# Fitting a minibinder to a DUF1828 protein

How does a small protein grip a surface where oily rings lie among charged side chains and backbone groups that would otherwise bond to water? That is the problem posed by this site on the DUF1828 domain-containing protein from Lactobacillus hominis.

Target sequence: MFNDSLLNILQASWKKWDNPSVSVKAVNPNEYIVFTDQTNDLNEGIYFYLKTNSDGTYSLSDRVLTVNSVNREIGDFNAIKHEAARIAAQYGILLNNQGEFVNEEVGQLNLSSAMYNFERMLYDVMDYAARNVR

Starting minibinder, 80 residues: MSRYGDLPIYIIPDPSGEVYFAVILPEEVNYKNNPDLVRRLARENLEKVRRLAKKLGLDPSKVRVEYDEENNILFYYVDR

The predicted pose of the binder on its target:
């Protein structure tokens, strides 16, 4: 069972900052896929996951998609891991030990900008990988 | 057709490790307003999805499409 009011709030937050064509789909009680209207340098659609936390904050994650996509389509992500982490940190995003890009405990007032920055981070990391991994 | 020929394809791994694909249809392209266009885009993107499935080591002949009318999304699954 998913909260339709929350879904509407998330879609409004996203549209306010960027793009009326962005879609949000619930995948678990407290978890959503956010489909952006952007593609990366591999012409794959950019998306990420949003989780609602019990304390009223939100967490953003790529669920290791970026590392897996680079390894599958381009080459060894480890060759660029340090720079990818630096790029993510410029957006306030952590690359954790599991290869997941995360932005934890985002407050509701910051959610729209955090989602926008997450999209930009995903684009920039993939762009860097396409230019720098063999 | 050229207007909608470059819709993004999202490659989505599920928790089981299986992969499915999504194509988000523009708001103006839906089964209520443009059923023939929805069907055409489903077929055109099916061929693109089959090529992606093959690249990922999946059987392109087992790709099927489902239309999520509520969210206006074409989902493509690869049957086992």
């Amino acid at each position: 069972m998913f909260n339709d009011s929350l879904l509407n709030i998330l879609q409004a937050s996203w549209k306010k900052w960027d793009n009326p064509s962005v879609s949000v789909k619930a995948v678990n009680p407290n978890e959503y896929i956010v489909f952006t209207d952007q593609t990366n340098d591999l012409n794959e659609g950019i998306y990420f996951y949003l989780k609602t936390n019990s304390d009223g904050t939100y967490s953003l994650s790529d669920r290791v998609l970026t590392v897996n996509s680079v390894n599958r389509e381009i080459g060894d992500f480890n060759a660029i891991k340090h720079e990818a982490a630096r790029i993510a940190a410029q957006y306030g995003i952590l690359l954790n030990n599991q290869g997941e890009f995360v932005n934890e405990e985002v407050g509701q007032l910051n959610l729209s900008s955090a989602m926008y920055n997450f999209e930009r981070m995903l684009y920039d990391v993939m762009d860097y990988a396409a230019r720098n991994v063999r | 057709m050229s207007r909608y020929g470059d819709l993004p394809i999202y490659i989505i791994p599920d928790p089981s490790g299986e992969v499915y694909f999504a194509v988000i249809l523009p708001e103006e392209v839906n089964y209520k307003n443009n059923p023939d266009l929805v069907r055409r885009l489903a077929r055109e993107n099916l061929e693109k999805v089959r090529r992606l499935a093959k690249k990922l080591g999946l059987d392109p002949s087992k790709v099927r499409v489902e239309y999520d009318e509520e969210n206006n999304i074409l989902f493509y699954y690869v049957d086992r």

The target offers the rings of Phe35 and Tyr47, the backbone around Gly45, and charged residues such as Lys25, Asp37 and Glu44. The binder meets them largely with its first strand and the preceding loop.

However plausible they look, all structures and binding effects here are computed, not measured. Each design mutates the reference, meaning the best binder so far, and is compared with it.

## The aromatic face

Q: Does the binder attach better after Ile24Phe?

A: No, it is predicted to attach less well. Ile24, on the binder's second strand, rests against target Ser23 and Phe35. With phenylalanine, no reliable bound arrangement emerges, perhaps because the ring is too bulky for the space.

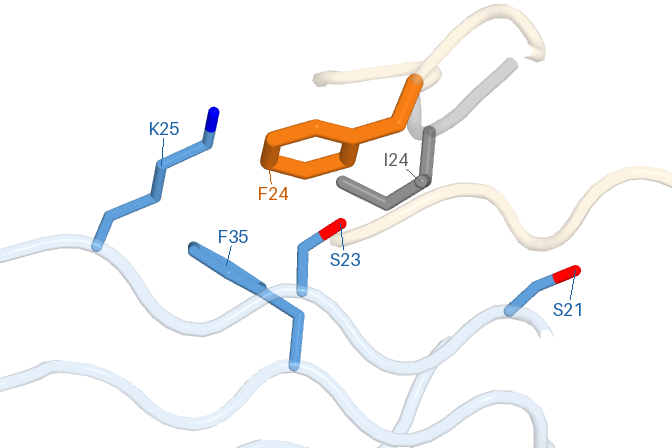
Ile24Phe beside target Ser23, Lys25 and Phe35, with the old side chain gray, the new one orange and target residues blue. Here and below, any dashes link polar atoms that lie close in one sampled model; only those that persist from model to model count as bonds in the text.

Q: Are Tyr10Gln and Ile12Met together enhancing, neutral or detrimental?

A: Detrimental to predicted affinity. Both first-strand residues normally touch target Phe35 and Tyr47, and Tyr10 also meets target Gly45 and Ile46 and hydrogen-bonds to the Thr36 backbone. The mutant has no convincing placement. Flexible chains may cover the rings poorly, though neither mutation can be blamed alone.

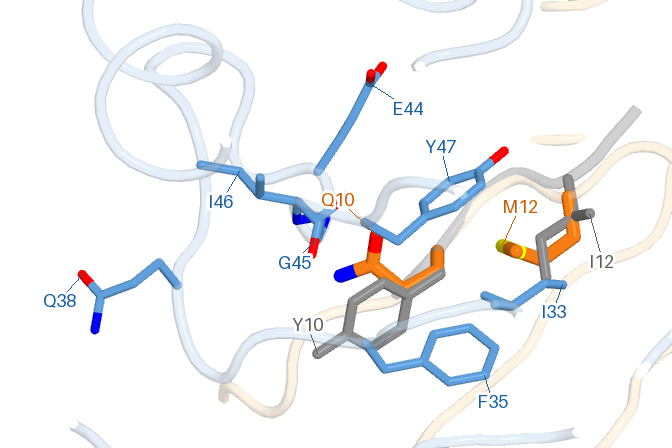
Tyr10Gln and Ile12Met overlaid on the reference pose, near target Phe35, Gly45 and Tyr47.

Q: Does binding rise after Tyr10Gln with Pro13Asn?

A: No, modelled binding falls. Binder Pro13 only grazes target Tyr47 and Leu65, so the missing Tyr10 ring is the likelier cause. That remains an inference, since the mutations come together and the new complex is uncertain.

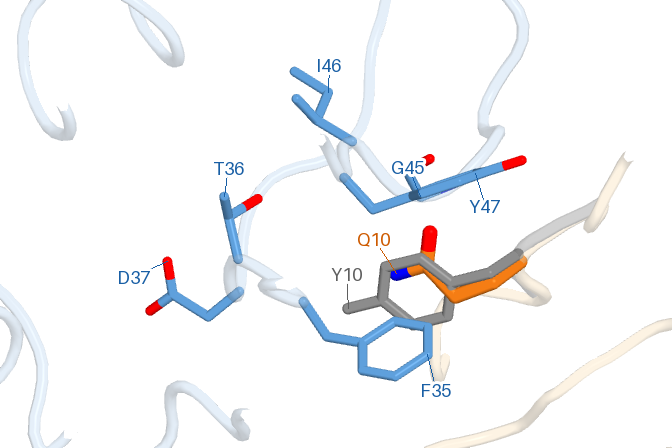
Tyr10Gln overlaid on the reference pose, near target Phe35, Thr36 and Tyr47.

## The charged borders and the loop

Q: Gain, loss or no change from Phe75Asn?

A: A large predicted gain, and this design becomes the reference. Phe75, on the binder's fourth strand, leans on target Lys25, whereas Asn75 makes no lasting target contact. A small polar residue may suit the lysine's surroundings better, but the contacts alone do not explain the improvement.

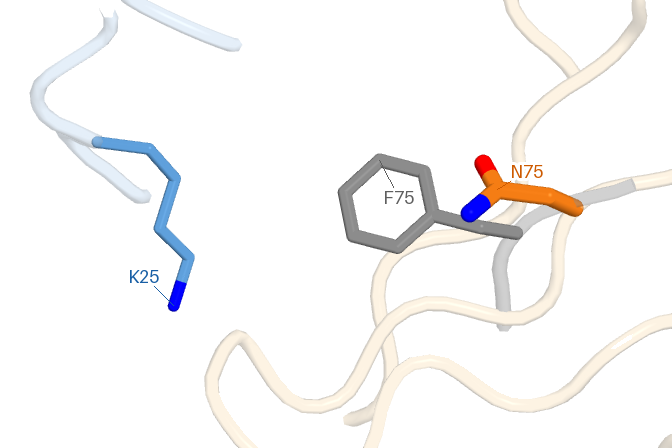
Phe75Asn beside target Lys25.

Q: What does Pro8Glu do to affinity?

A: It sharply lowers predicted affinity. Pro8, in the binder's loop, sits against target Asp37 and Thr39, and the mutant finds no dependable fit. Glutamate may be repelled by the aspartate, and it also gives up proline's backbone rigidity.

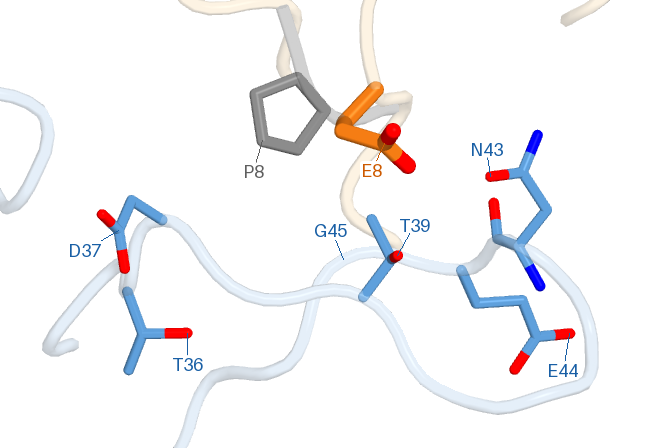
Pro8Glu near target Asp37, Thr39 and Glu44.

Q: Does the binder hold on better with Ile9Phe and Ile24Thr?

A: No, it is expected to hold far less well. Binder residue 9 keeps its backbone hydrogen bond to target Gly45, and residue 24 still touches target Phe35. Elsewhere, binder Ile73 reaches that same ring while Pro8 loses target Asp37. These modest shifts neither explain the drop nor single out a mutation.

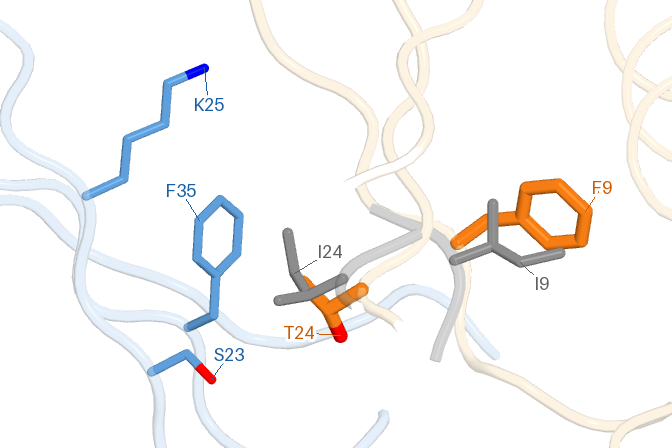
Ile9Phe and Ile24Thr, shown with target Ser23, Lys25 and Phe35.

Q: How should Met1Trp with Lys55Trp be classed: enhancing, neutral or detrimental?

A: Detrimental, by prediction. Binder position 1 has no stable target contact with either side chain. On the binder's first helix, Lys55 skims target Leu42 and Glu44, while Trp55 lies against target Glu73. A large ring may be a poor partner for that acid, but the mutations' effects cannot be separated.

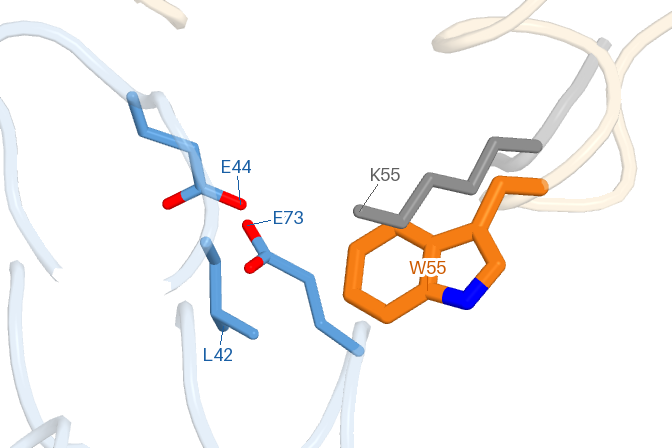
Lys55Trp near target Leu42, Glu44 and Glu73.

## The first strand and its neighbours

Q: Does binding rise with Tyr10Val and Ile11Thr?

A: No, computed binding falls steeply, leaving no trustworthy pose. In the reference, binder Ile11 touches target Glu44 and forms a backbone hydrogen bond with target Tyr47. Valine and threonine both suit strands, so the trouble plausibly lies in the side-chain surface that is lost.

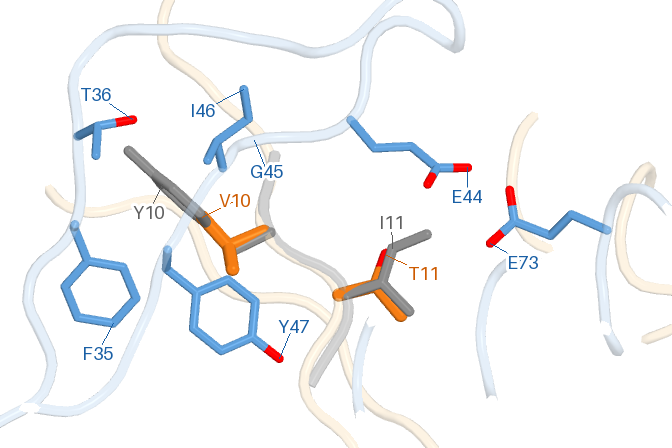
Tyr10Val and Ile11Thr overlaid on the reference pose, near target Phe35, Glu44 and Tyr47.

Q: Is Tyr10Gly a gain, a loss or no change?

A: A large predicted loss, with no well-defined complex. This design isolates binder position 10. Glycine removes the ring that spans target Phe35, Gly45, Ile46 and Tyr47, along with the hydroxyl that reaches the target backbone. It may loosen the strand as well.

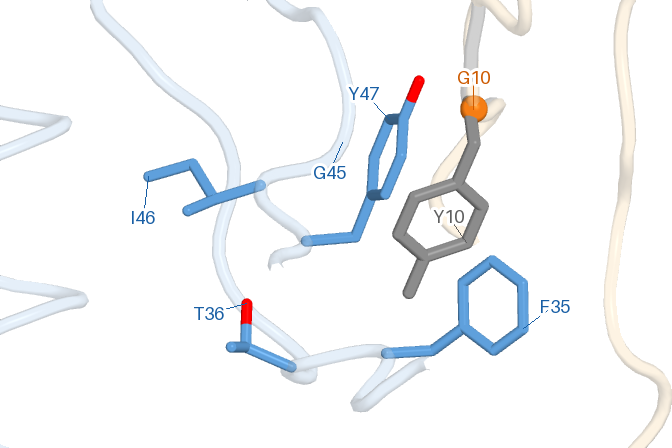
Tyr10Gly overlaid on the reference pose, near target Phe35, Thr36 and Ile46.

Q: What does Ile24Leu do to affinity?

A: Nothing meaningful: predicted affinity holds steady, and the reference keeps isoleucine. Both isomers lie against target Phe35, which suggests that this contact is indifferent to where the side chain branches.

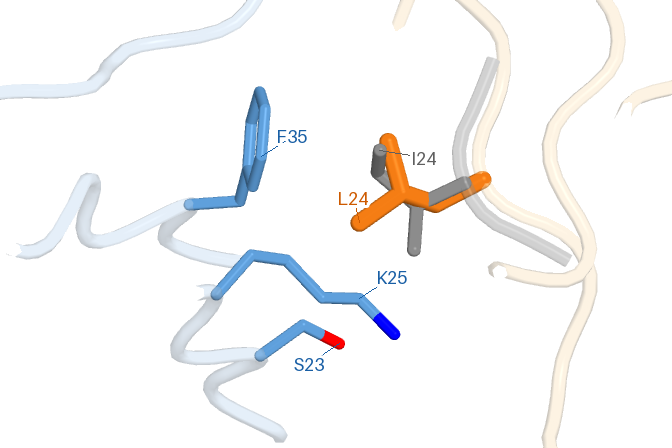
Ile24Leu beside target Ser23, Lys25 and Phe35.

Q: Does the binder attach better after Lys55Asn?

A: No, it is modelled to attach about as before, so lysine stays. Asparagine gives up the faint touch on target Leu42 and Glu44, which apparently contributes little in this reference.

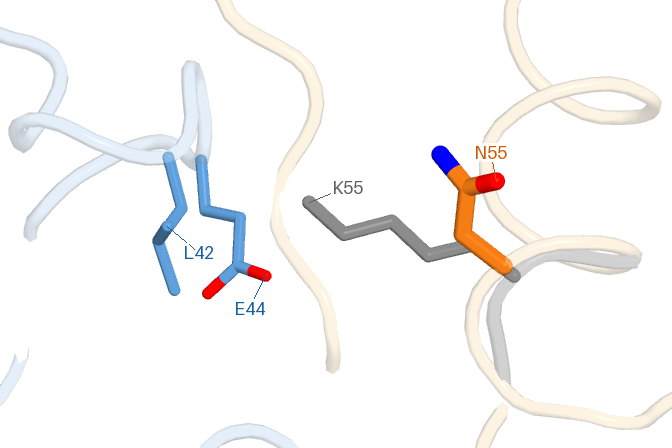
Lys55Asn near target Leu42 and Glu44.

Q: Is Tyr10Met with Pro13Ala enhancing, neutral or detrimental?

A: Strongly detrimental to computed affinity, and the binder's placement becomes uncertain. The design replaces both Pro13, which now rests on target Leu65, and the tyrosine. Methionine is hydrophobic but lacks a flat ring and a hydroxyl, a plausible handicap, though losing proline may also matter.

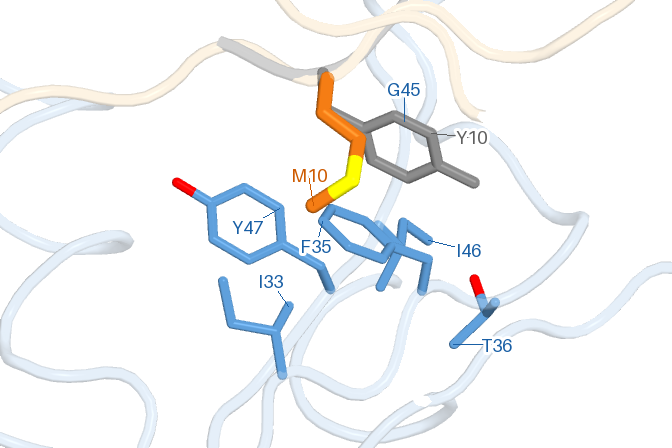
Tyr10Met overlaid on the reference pose, near target Ile33, Phe35 and Tyr47.

Q: Does binding rise after Ile11Val?

A: Yes, predicted binding rises, and Val11 joins Asn75 in the reference. Valine preserves the contact with target Glu44 and the backbone hydrogen bond with target Tyr47, while binder Lys55 gains a hydrogen bond to the backbone of target Leu42. Trimming one carbon may let the binder's helix settle closer.

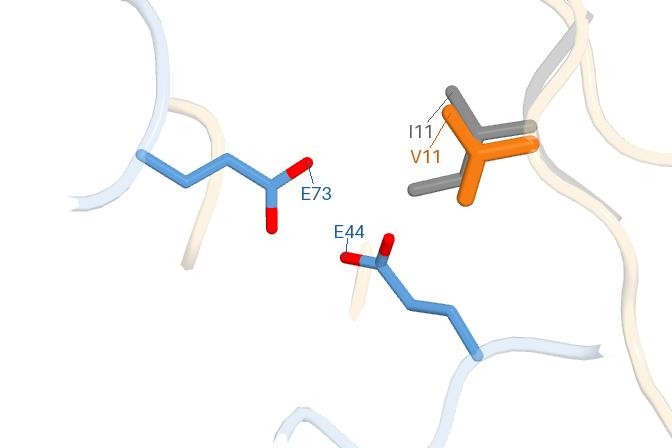
Ile11Val near target Glu44 and Glu73.

Q: Gain, loss or no change from Val11Phe with Pro13Thr?

A: A large modelled loss. The binder shifts, with Phe11 keeping its backbone bond but trading target Glu44 for Arg72. Residue 13 brushes target Tyr47 and Tyr49 instead of Tyr47 and Leu65. Binder Lys55 gains a salt bridge to target Glu73, and binder Leu56 meets target Arg72, yet hydrogen bonds from binder Lys55 to target Leu42 and from binder Asn71 to target Lys25 disappear.

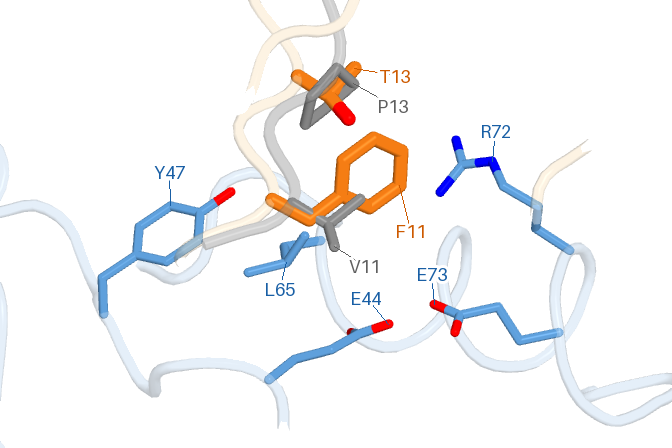
Val11Phe and Pro13Thr near target Glu44, Tyr47, Leu65 and Arg72.

Q: What does Val11Phe alone do to affinity?

A: It greatly lowers predicted affinity. The ring again leaves target Glu44 for Arg72, and the same hydrogen bonds from binder Lys55 and Asn71 vanish. Phenylalanine is thus enough to cause a large loss, probably because its bulk disturbs how the binder seats.

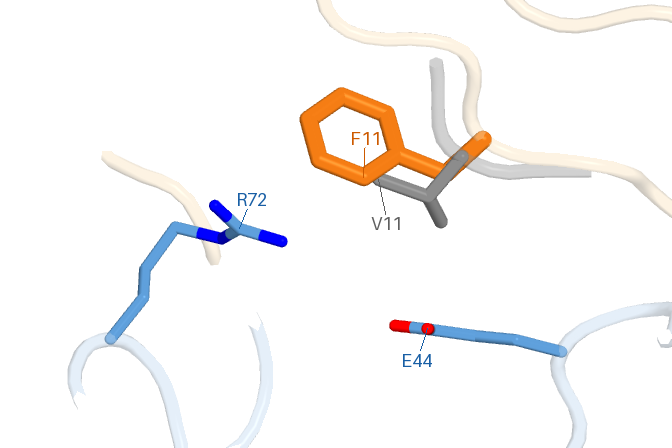
Val11Phe near target Glu44 and Arg72.

## Across the target's strands

Q: Does the binder attach better with Ile12Leu and Ile24Asp?

A: Yes, it is predicted to attach better, and both mutations enter the reference. Asp24 retains isoleucine's contact with target Phe35 and adds a hydrogen bond to target Ser23 and a salt bridge to target Lys25. Leu12 keeps target Tyr47 but leaves Phe35, which binder Ile73 now touches. The hydrogen bond from binder Tyr10 moves along the target backbone from Thr36 to Asp37. Charge pairing is an attractive explanation, but neither mutation is tested alone.

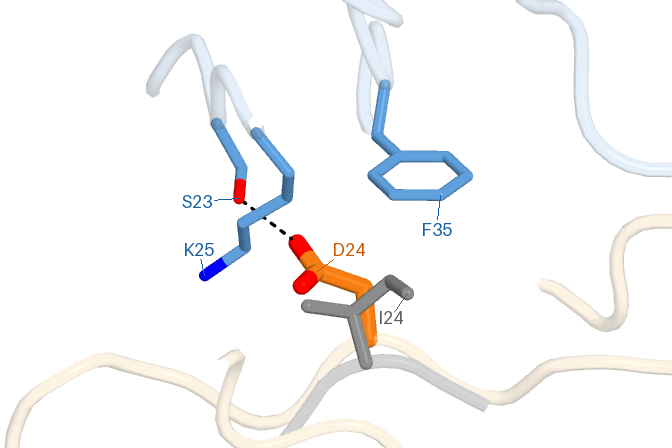
Ile24Asp beside target Ser23, Lys25 and Phe35.

## The loop's backbone contact

Q: Is Ile9Pro enhancing, neutral or detrimental?

A: Severely detrimental in the prediction. Binder Ile9 hydrogen-bonds to target Gly45, backbone to backbone, and the mutant has no credible docked position. Proline lacks an amide hydrogen and restricts the chain's shape, either of which could upset that pairing.

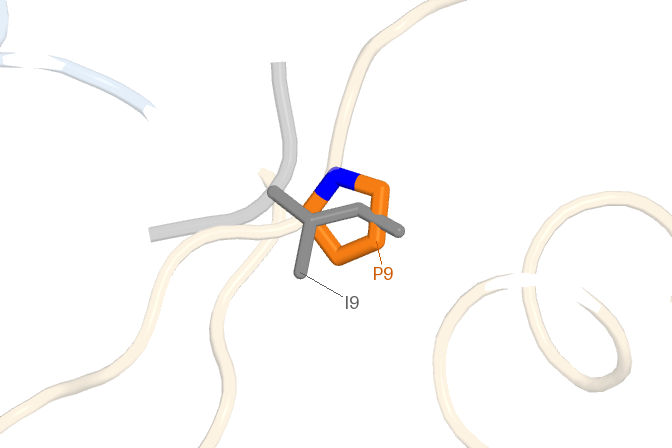
Ile9Pro overlaid on the reference pose, with no target residue close enough to be drawn.

Q: Does binding rise after Ile9Gln?

A: No, expected binding falls a long way, again without a reliable pose. Glutamine could make the same backbone bond to target Gly45, so that contact does not explain the result. Isoleucine's branched, oily side chain may help hold the binder's loop in shape.

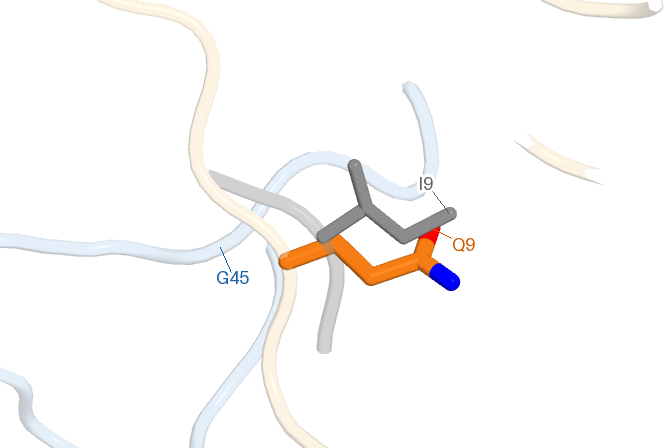
Ile9Gln near target Gly45.

## What this target wants

The best design carries Ile11Val, Ile12Leu, Ile24Asp and Phe75Asn. It is predicted to bind far better than the start, with a confidently modelled interface.

Final sequence: MSRYGDLPIYVLPDPSGEVYFAVDLPEEVNYKNNPDLVRRLARENLEKVRRLAKKLGLDPSKVRVEYDEENNILNYYVDR

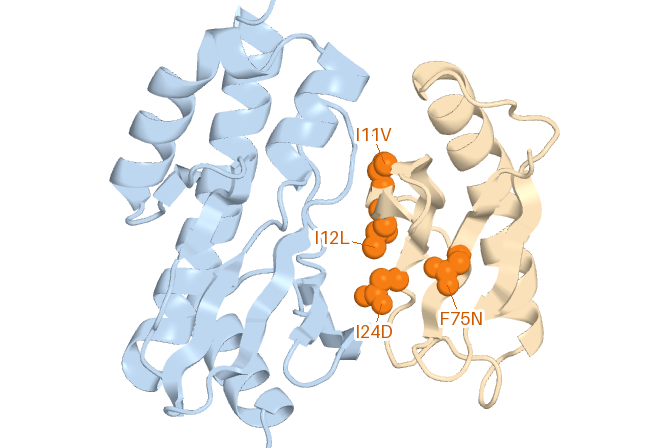
The whole final complex, with the target pale blue, the binder pale orange and side chains that differ from the start as orange spheres.

The predictions favor an interface built on binder positions 8 to 12. That means proline at 8, isoleucine at 9 with its backbone paired to target Gly45, and tyrosine at 10 against target Phe35 and Tyr47. Every design that replaces one of these fares worse. At 11, compact valine is preferred to isoleucine and strongly preferred to phenylalanine.

Around this core, they favor leucine at 12 together with aspartate at 24, facing target Ser23 and Lys25, and small, polar asparagine over phenylalanine at 75. They argue against putting an acid at 8, near target Asp37, or a bulky ring at 11 or 24.